# Substitutions in a minibinder against a co-chaperone DjlA N-terminal domain-containing protein

The target is a co-chaperone DjlA N-terminal domain-containing protein from Verrucomicrobiaceae.

Target sequence: MTQESRQAIIELLLLSIYTDDHLSLAEDAVLNQAIETLNWESEEPREEFLSQTFALVRETHPDTAKTQEFFVSRAQAIKAEGCQGEALTWLTKVLGSDGFSATETYVLRKLENIWYPG

Starting minibinder: PPLPGWEGLSPEEKAERRARYERLAARAEELAAEYVRRINEVPGLSEKEKRAHRHKAAYYYEMLLLYAYKQGIETEEELEAKAAEFYEPLLQ

Structure prediction before any mutation:
Amino acid sequence: MTQESRQAIIELLLLSIYTDDHLSLAEDAVLNQAIETLNWESEEPREEFLSQTFALVRETHPDTAKTQEFFVSRAQAIKAEGCQGEALTWLTKVLGSDGFSATETYVLRKLENIWYPG
Amino acid sequence: PPLPGWEGLSPEEKAERRARYERLAARAEELAAEYVRRINEVPGLSEKEKRAHRHKAAYYYEMLLLYAYKQGIETEEELEAKAAEFYEPLLQ
């Protein structure tokens, strides 16, 4: 998995967490586990990337059109790098670690349709 | 256990949550600024170490905002306790 795809996967995860109406303290544990599971291979500090991504997602998620564009662009970048199989496996594991919400299920189905059309 | 979802709330309950989020977000910003000042003053840290701690501090600020938004934290006392959990190790 490339560094660019790791970043895109984290961006999709954070967007999903912000748009999910399922409120849980366990989400921070899931997020921390996910971040620690991915190998960070950039000279950019991981925490700088995370804080910038949190801020972007926080401003994006209330706007349906921006959320769609964010979601599709990151999913397509992952597909272009051939990382969609690893990404789907990883996101399924992380998002399902404390049970799937309706929002999380919808997100995974949408990603499957982008990555594996037909 | 999970907290109730946003769309199950009445208009009045949504307004109360927005007002609460705004108060907690303002408090989170104050706490983050206070902790960053203390981090910059920790004796014996190199400039590289201080910079790394400031990156962590920015990340922790966003985590506080997420907790306030998702209803995991409902009072300033809860927010202050979570902030201490995140930030105090950086002052050691």

All structures, and the effect of every substitution, are computed predictions rather than measurements.

## Round 1: E7Q

With E7Q, predicted binding is essentially unchanged. Binder E7 lies in a loop and only grazes target D21, as does the glutamine that replaces it. Removing a negative charge near an aspartate might relieve repulsion, but this contact is probably too marginal to matter. The starting design remains the template.

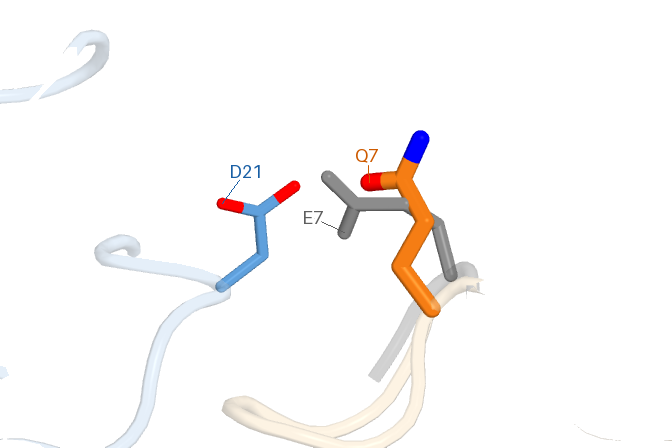
E7Q beside target D21, with the old side chain in gray, the new one in orange and target residues in blue. The close-ups each come from a single predicted structure, whose polar contacts are dashed; a bond that most other predictions lack is treated as absent in the text.

## Round 2: E62L

E62L is predicted to be severely damaging. In the template, E62 projects from binder helix 2, packs against target S51, F54 and A55, and forms a salt bridge with target R58. The leucine variant cannot be placed on the target with confidence. Leucine offers a nonpolar surface but no partner for the arginine, which suggests that the carboxylate is important here. E62 is retained.

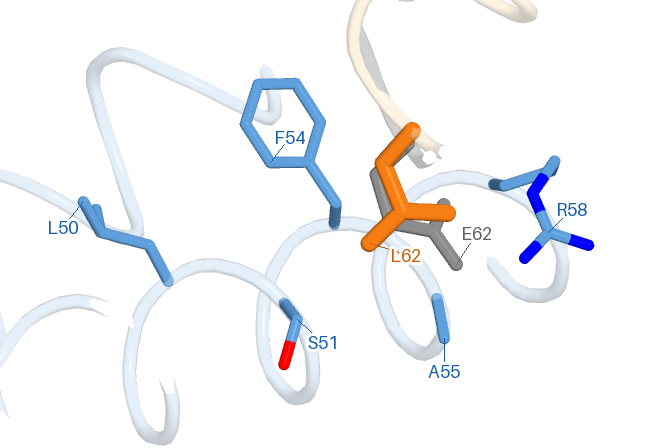
E62L with target L50, S51, F54, A55 and R58.

## Round 3: Q71G

Predicted binding is sharply reduced by Q71G. Binder Q71, in the loop after helix 2, rests against target L23, whereas the variant has no reliable modelled arrangement. Glycine removes the side chain and frees the backbone, so either lost packing or a looser end to the helix could be responsible. The substitution is discarded.

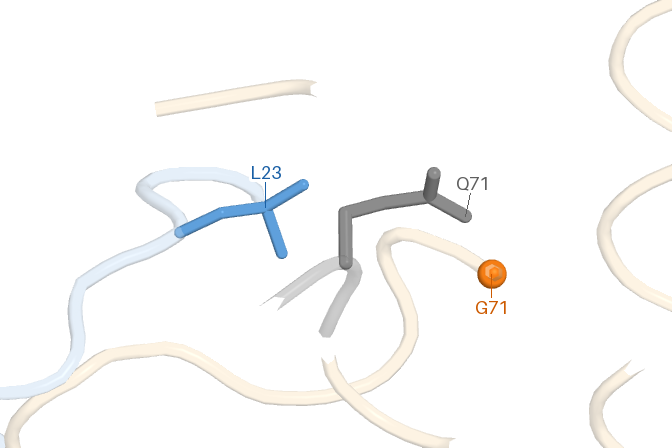
Q71G next to target L23.

## Round 4: L65T

L65T greatly reduces predicted binding. The template's L65, on helix 2, packs against target R58, the arginine that also pairs with binder E62. With threonine, the position of the binder becomes uncertain. A shorter, β-branched side chain may cover the arginine less well, and it is also less favorable in a helix. The template keeps leucine.

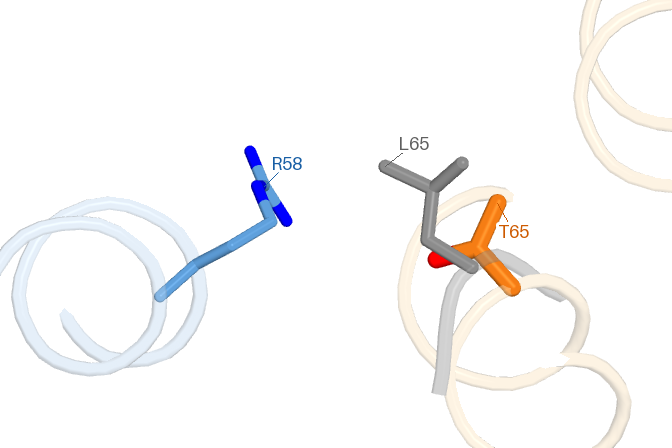
L65T alongside target R58.

## Round 5: K70Y

For K70Y, the prediction is a large loss of binding. Binder K70, near the end of helix 2, hydrogen-bonds to the backbone of target I17, D20 and H22, packs on L23 and forms a salt bridge with E27. No dependable complex is modelled for the variant. A lysine ammonium group can donate to several carbonyl oxygens at once, an arrangement that a rigid, neutral tyrosine is unlikely to reproduce. K70 stays.

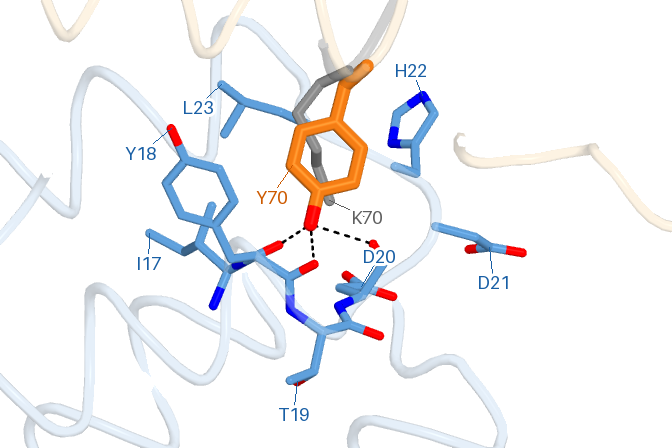
K70Y with the target segment from I17 to L23.

## Round 6: K56R

The substitution K56R is predicted to be highly damaging. On binder helix 2, K56 packs against target E47, and with arginine the model no longer settles on a convincing placement. Positive charge is conserved, so charge alone is evidently insufficient. The broader guanidinium group may fit poorly, although the original contact does not explain so large an effect. The template is unaltered.

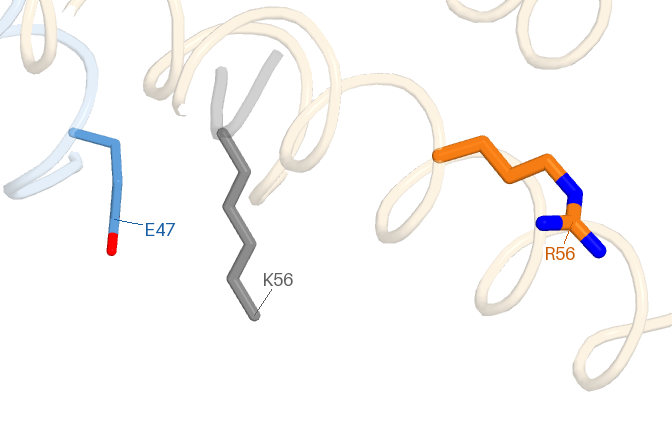
K56R near target E47.

## Round 7: Q71L

With Q71L, predicted binding is far weaker. Leucine might seem a natural replacement for a binder glutamine that leans on target L23, yet the variant lacks a well-defined docking geometry. Since both glycine and leucine are damaging, glutamine may contribute through its polar amide or its influence on the loop, in addition to packing. Q71 is kept.

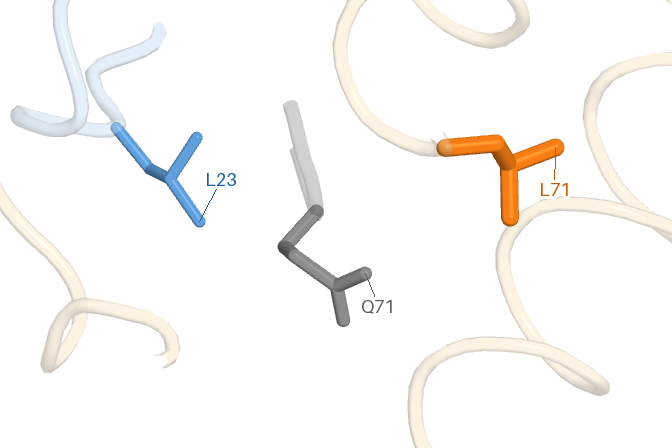
Q71L beside target L23.

## Round 8: L65Q

L65Q also reduces predicted binding by a wide margin. The packing of binder L65 on target R58 gives way to a complex too uncertain to interpret. Glutamine is longer than threonine and well suited to helices, so length and helix preference cannot account for both results. The simpler inference is that position 65 needs a nonpolar surface against the arginine, and leucine remains.

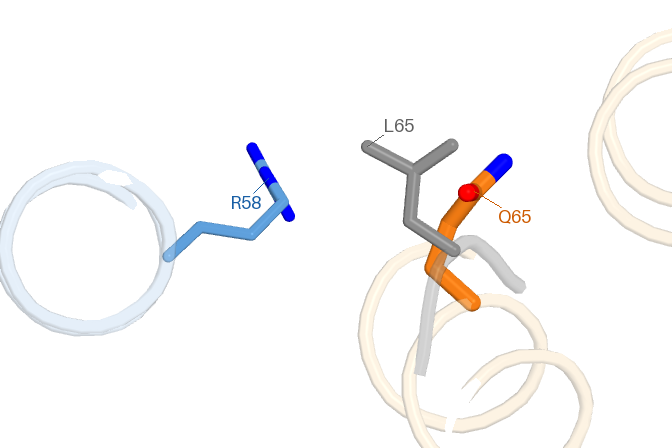
L65Q with target R58.

## Round 9: V42N

Predicted binding is improved by V42N. Position 42 lies in a binder loop, and neither valine nor asparagine makes a persistent contact with the target. The differences appear elsewhere: binder Y59 gains a hydrogen bond to target D28, binder L66 gains packing on target A26, and binder K70 loses its hydrogen bond to the backbone of target H22. The benefit is presumably indirect, perhaps through a loop conformation that adjusts how helix 2 is presented. This variant becomes the template.

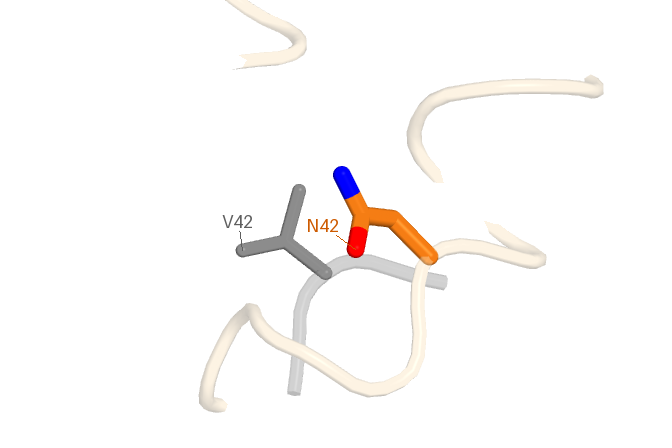
V42N, with no target residue close enough to be drawn.

## Round 10: H55F

H55F is predicted to be strongly damaging. Binder H55, on helix 2, packs against target P45 and E48, and the phenylalanine variant yields no trustworthy placement. The substitution preserves a flat ring but enlarges it and removes its polar nitrogens, which may be unfavorable beside a glutamate. Histidine is retained.

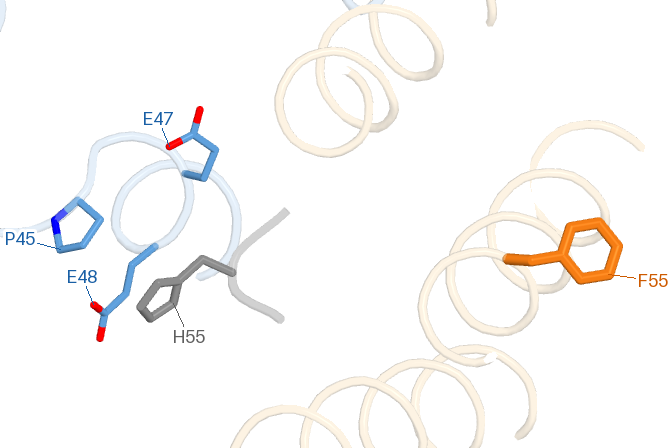
H55F with target P45, E47 and E48.

## Round 11: Y60L

Y60L causes a large reduction in predicted binding. Both tyrosine and leucine at this helix 2 position make only glancing contact with target D28, so the interface contacts do not explain the result. The aromatic ring may instead support the binder's own fold. The template continues with Y60.

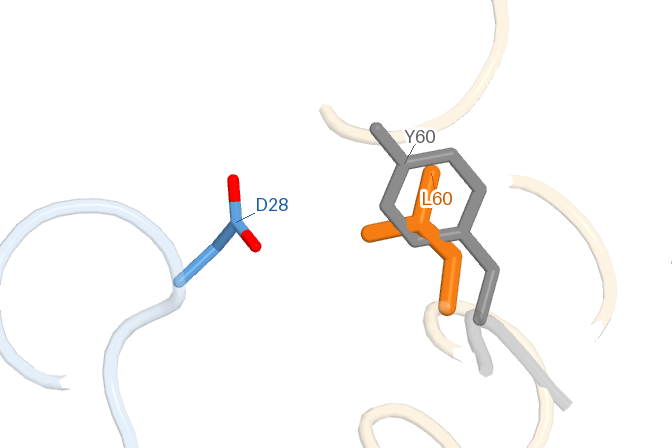
Y60L near target D28.

## Round 12: M63F

Predicted binding is reduced with M63F. In the template, M63 on helix 2 packs against target D28 and F54. Phenylalanine keeps those contacts and extends to target A26, E27 and L31, so a broader footprint is not necessarily a better one. A rigid, nonpolar ring may be a poor match for a site bordered by carboxylates. The substitution is not carried forward.

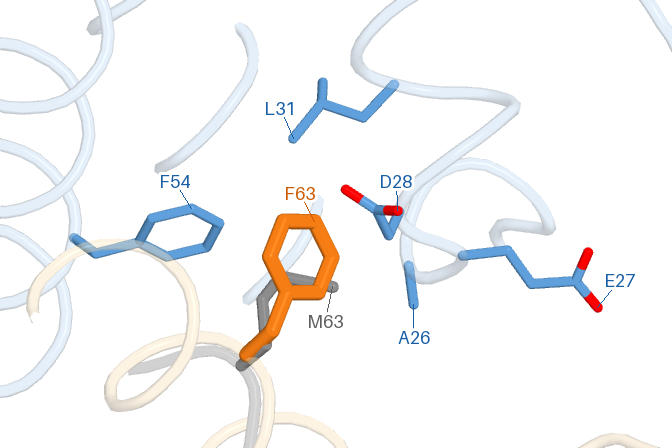
M63F among target A26, E27, D28, L31 and F54.

## Round 13: M63P

M63P is predicted to be severely damaging. Where binder M63 lies against target D28 and F54, the proline variant gives no credible bound structure. Proline lacks the backbone NH needed for helical hydrogen bonding and probably distorts helix 2, which carries most of the interface. The template is left as it is.

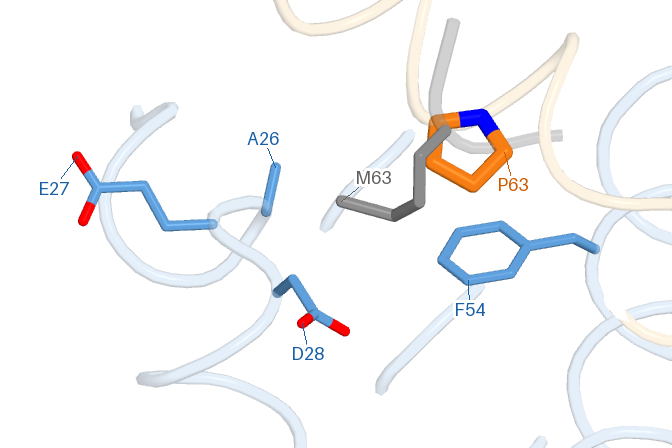
M63P with target A26, E27, D28 and F54.

## Round 14: M63K

The substitution M63K is predicted to be advantageous. Methionine only packs on target D28 and F54, whereas lysine forms a salt bridge with D28 and a hydrogen bond to N32 while still packing on F54. Its flexible chain and charged tip appear to suit this partly aromatic, partly polar site.

Nearby, binder L66 and Y67 gain packing on target L23, and Y67 hydrogen-bonds to target D28. The contacts of binder Y59 with target D28 and of binder L66 with target A26 are lost. The template is now V42N+M63K.

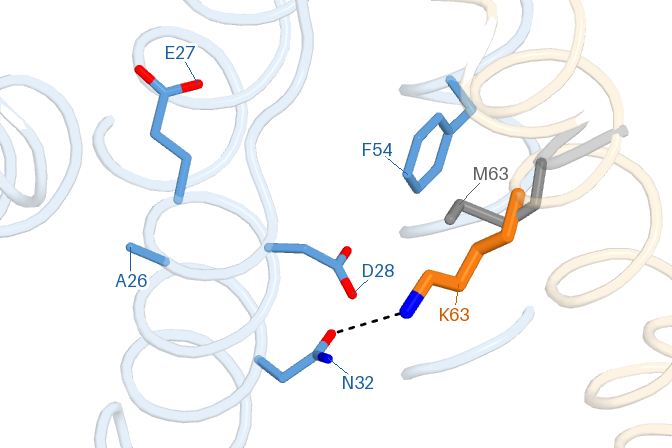
M63K with target A26, E27, D28, N32 and F54.

## Round 15: H55F

On the new template, H55F again reduces predicted binding sharply. Binder H55 now packs on target E47 as well as P45 and E48, and the variant's placement is once more unresolved. The same result in both backgrounds strengthens the inference that this acidic patch favors the smaller, polar ring. H55 stays.

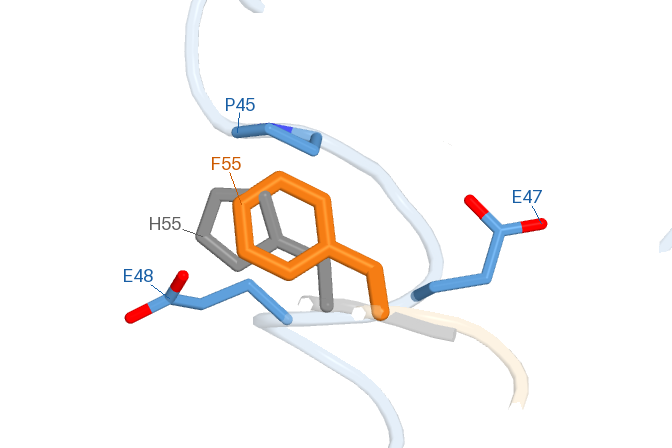
H55F against target P45, E47 and E48.

## Round 16: L66I

With L66I, predicted binding is greatly reduced. Binder L66, on helix 2, sits in a hydrophobic cluster formed by target I17, Y18, L23 and F54. The isoleucine variant binds differently in the model, with residue 66 touching target Y18 and H61 instead. Because the two side chains are isomers, shape is the likely cause: branching next to the backbone may prevent isoleucine from seating in the cluster. Leucine is kept.

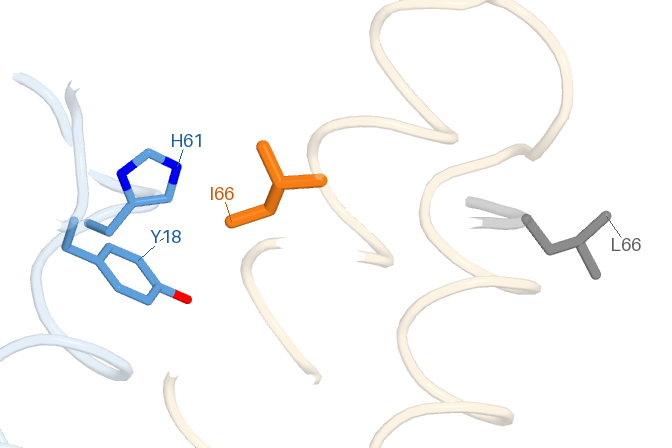
L66I with target Y18 and H61.

## Round 17: K63Y

K63Y is predicted to be very damaging. Tyrosine hydrogen-bonds to target D28 and N32 and packs on D28 and F54, but it cannot form the salt bridge that binder K63 makes with D28. Binder Y67 also loses its packing on that aspartate. Together with M63F, this suggests that the site disfavors bulky rings, even one with hydrogen-bonding partners, and prefers a flexible, positively charged side chain. K63 remains in the template.

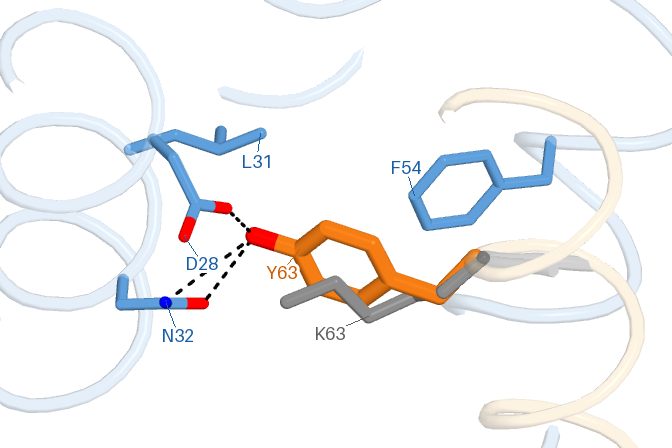
K63Y among target D28, L31, N32 and F54.

## Round 18: G72L

G72L improves predicted binding. The glycine, in the binder loop after helix 2, has no lasting contact with the target, while leucine packs on target L23, S24 and L25. In exchange, binder K63 loses its salt bridge with target D28 and its packing on F54, and binder Y67 no longer packs on target L23. The added nonpolar contact apparently outweighs these losses. V42N+M63K+G72L becomes the template.

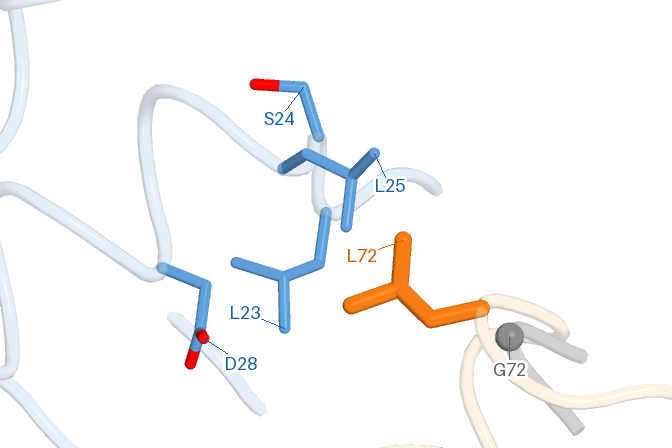
G72L with target L23, S24, L25 and D28.

## Round 19: L66I

Repeated on this template, L66I still produces a large drop in predicted binding. The binder again shifts to another orientation, and the packing of residue 66 on target I17, Y18, L23 and F54 is replaced by contact with Y18 and H61. The added leucine at position 72 does not compensate, consistent with a strict shape requirement at position 66. The substitution is discarded.

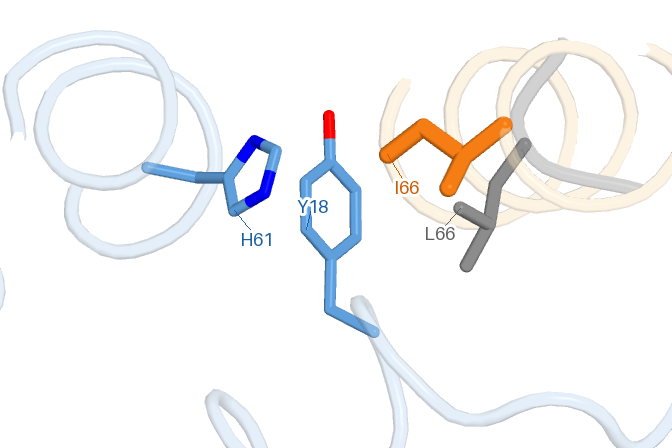
L66I beside target Y18 and H61.

## Final design

The best design is V42N+M63K+G72L. Its predicted binding is much improved over the starting design, and its interface is modelled with confidence.

Final sequence: PPLPGWEGLSPEEKAERRARYERLAARAEELAAEYVRRINENPGLSEKEKRAHRHKAAYYYEKLLLYAYKQLIETEEELEAKAAEFYEPLLQ

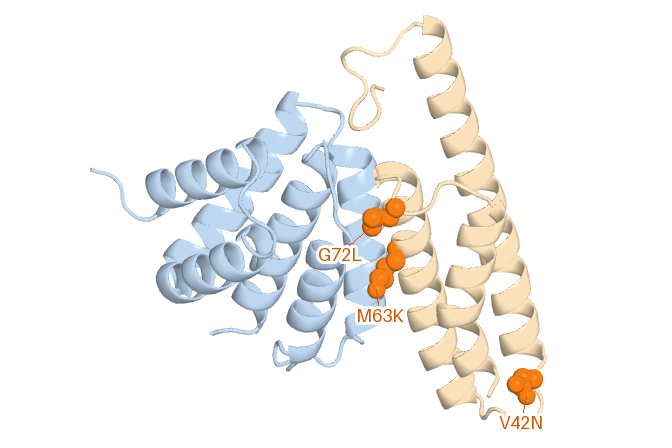
The whole final complex, with the target in pale blue, the binder in pale orange and the side chains that differ from the start as orange spheres.

## What the target favors

The predictions favor an intact binder helix 2 whose nonpolar contacts are flanked by well-matched polar groups. Binder position 66 calls for leucine, against target I17, Y18, L23 and F54. Target R58 is best served by glutamate at binder position 62 for the salt bridge and leucine at 65 for packing. Lysine is favored at binder position 70, where it hydrogen-bonds to the backbone of target I17, Y18 and D20 in the final model, and at 63, where the hydrogen bond to target N32 persists although the salt bridge does not. Binder H55 and K56 suit the acidic patch around target E47.

Beyond the helix, a leucine at binder position 72 usefully covers target L23 to L25. Asparagine at 42, tyrosine at 60 and glutamine at 71 are also preferred, for reasons the contacts do not settle. Binder Y59 packs on target E47, L50 and F54, binder Y67 hydrogen-bonds to target D28, and binder Y69 to target H61, but these tyrosines are untested by substitution.

The predictions argue against aromatic rings or proline at binder position 63, polar residues at 65, leucine at 62, tyrosine at 70, and glycine or leucine at 71. Even the seemingly conservative H55F, K56R and L66I are predicted to be strongly damaging, so this target appears to select for the exact shape and polarity of a side chain as well as its general class.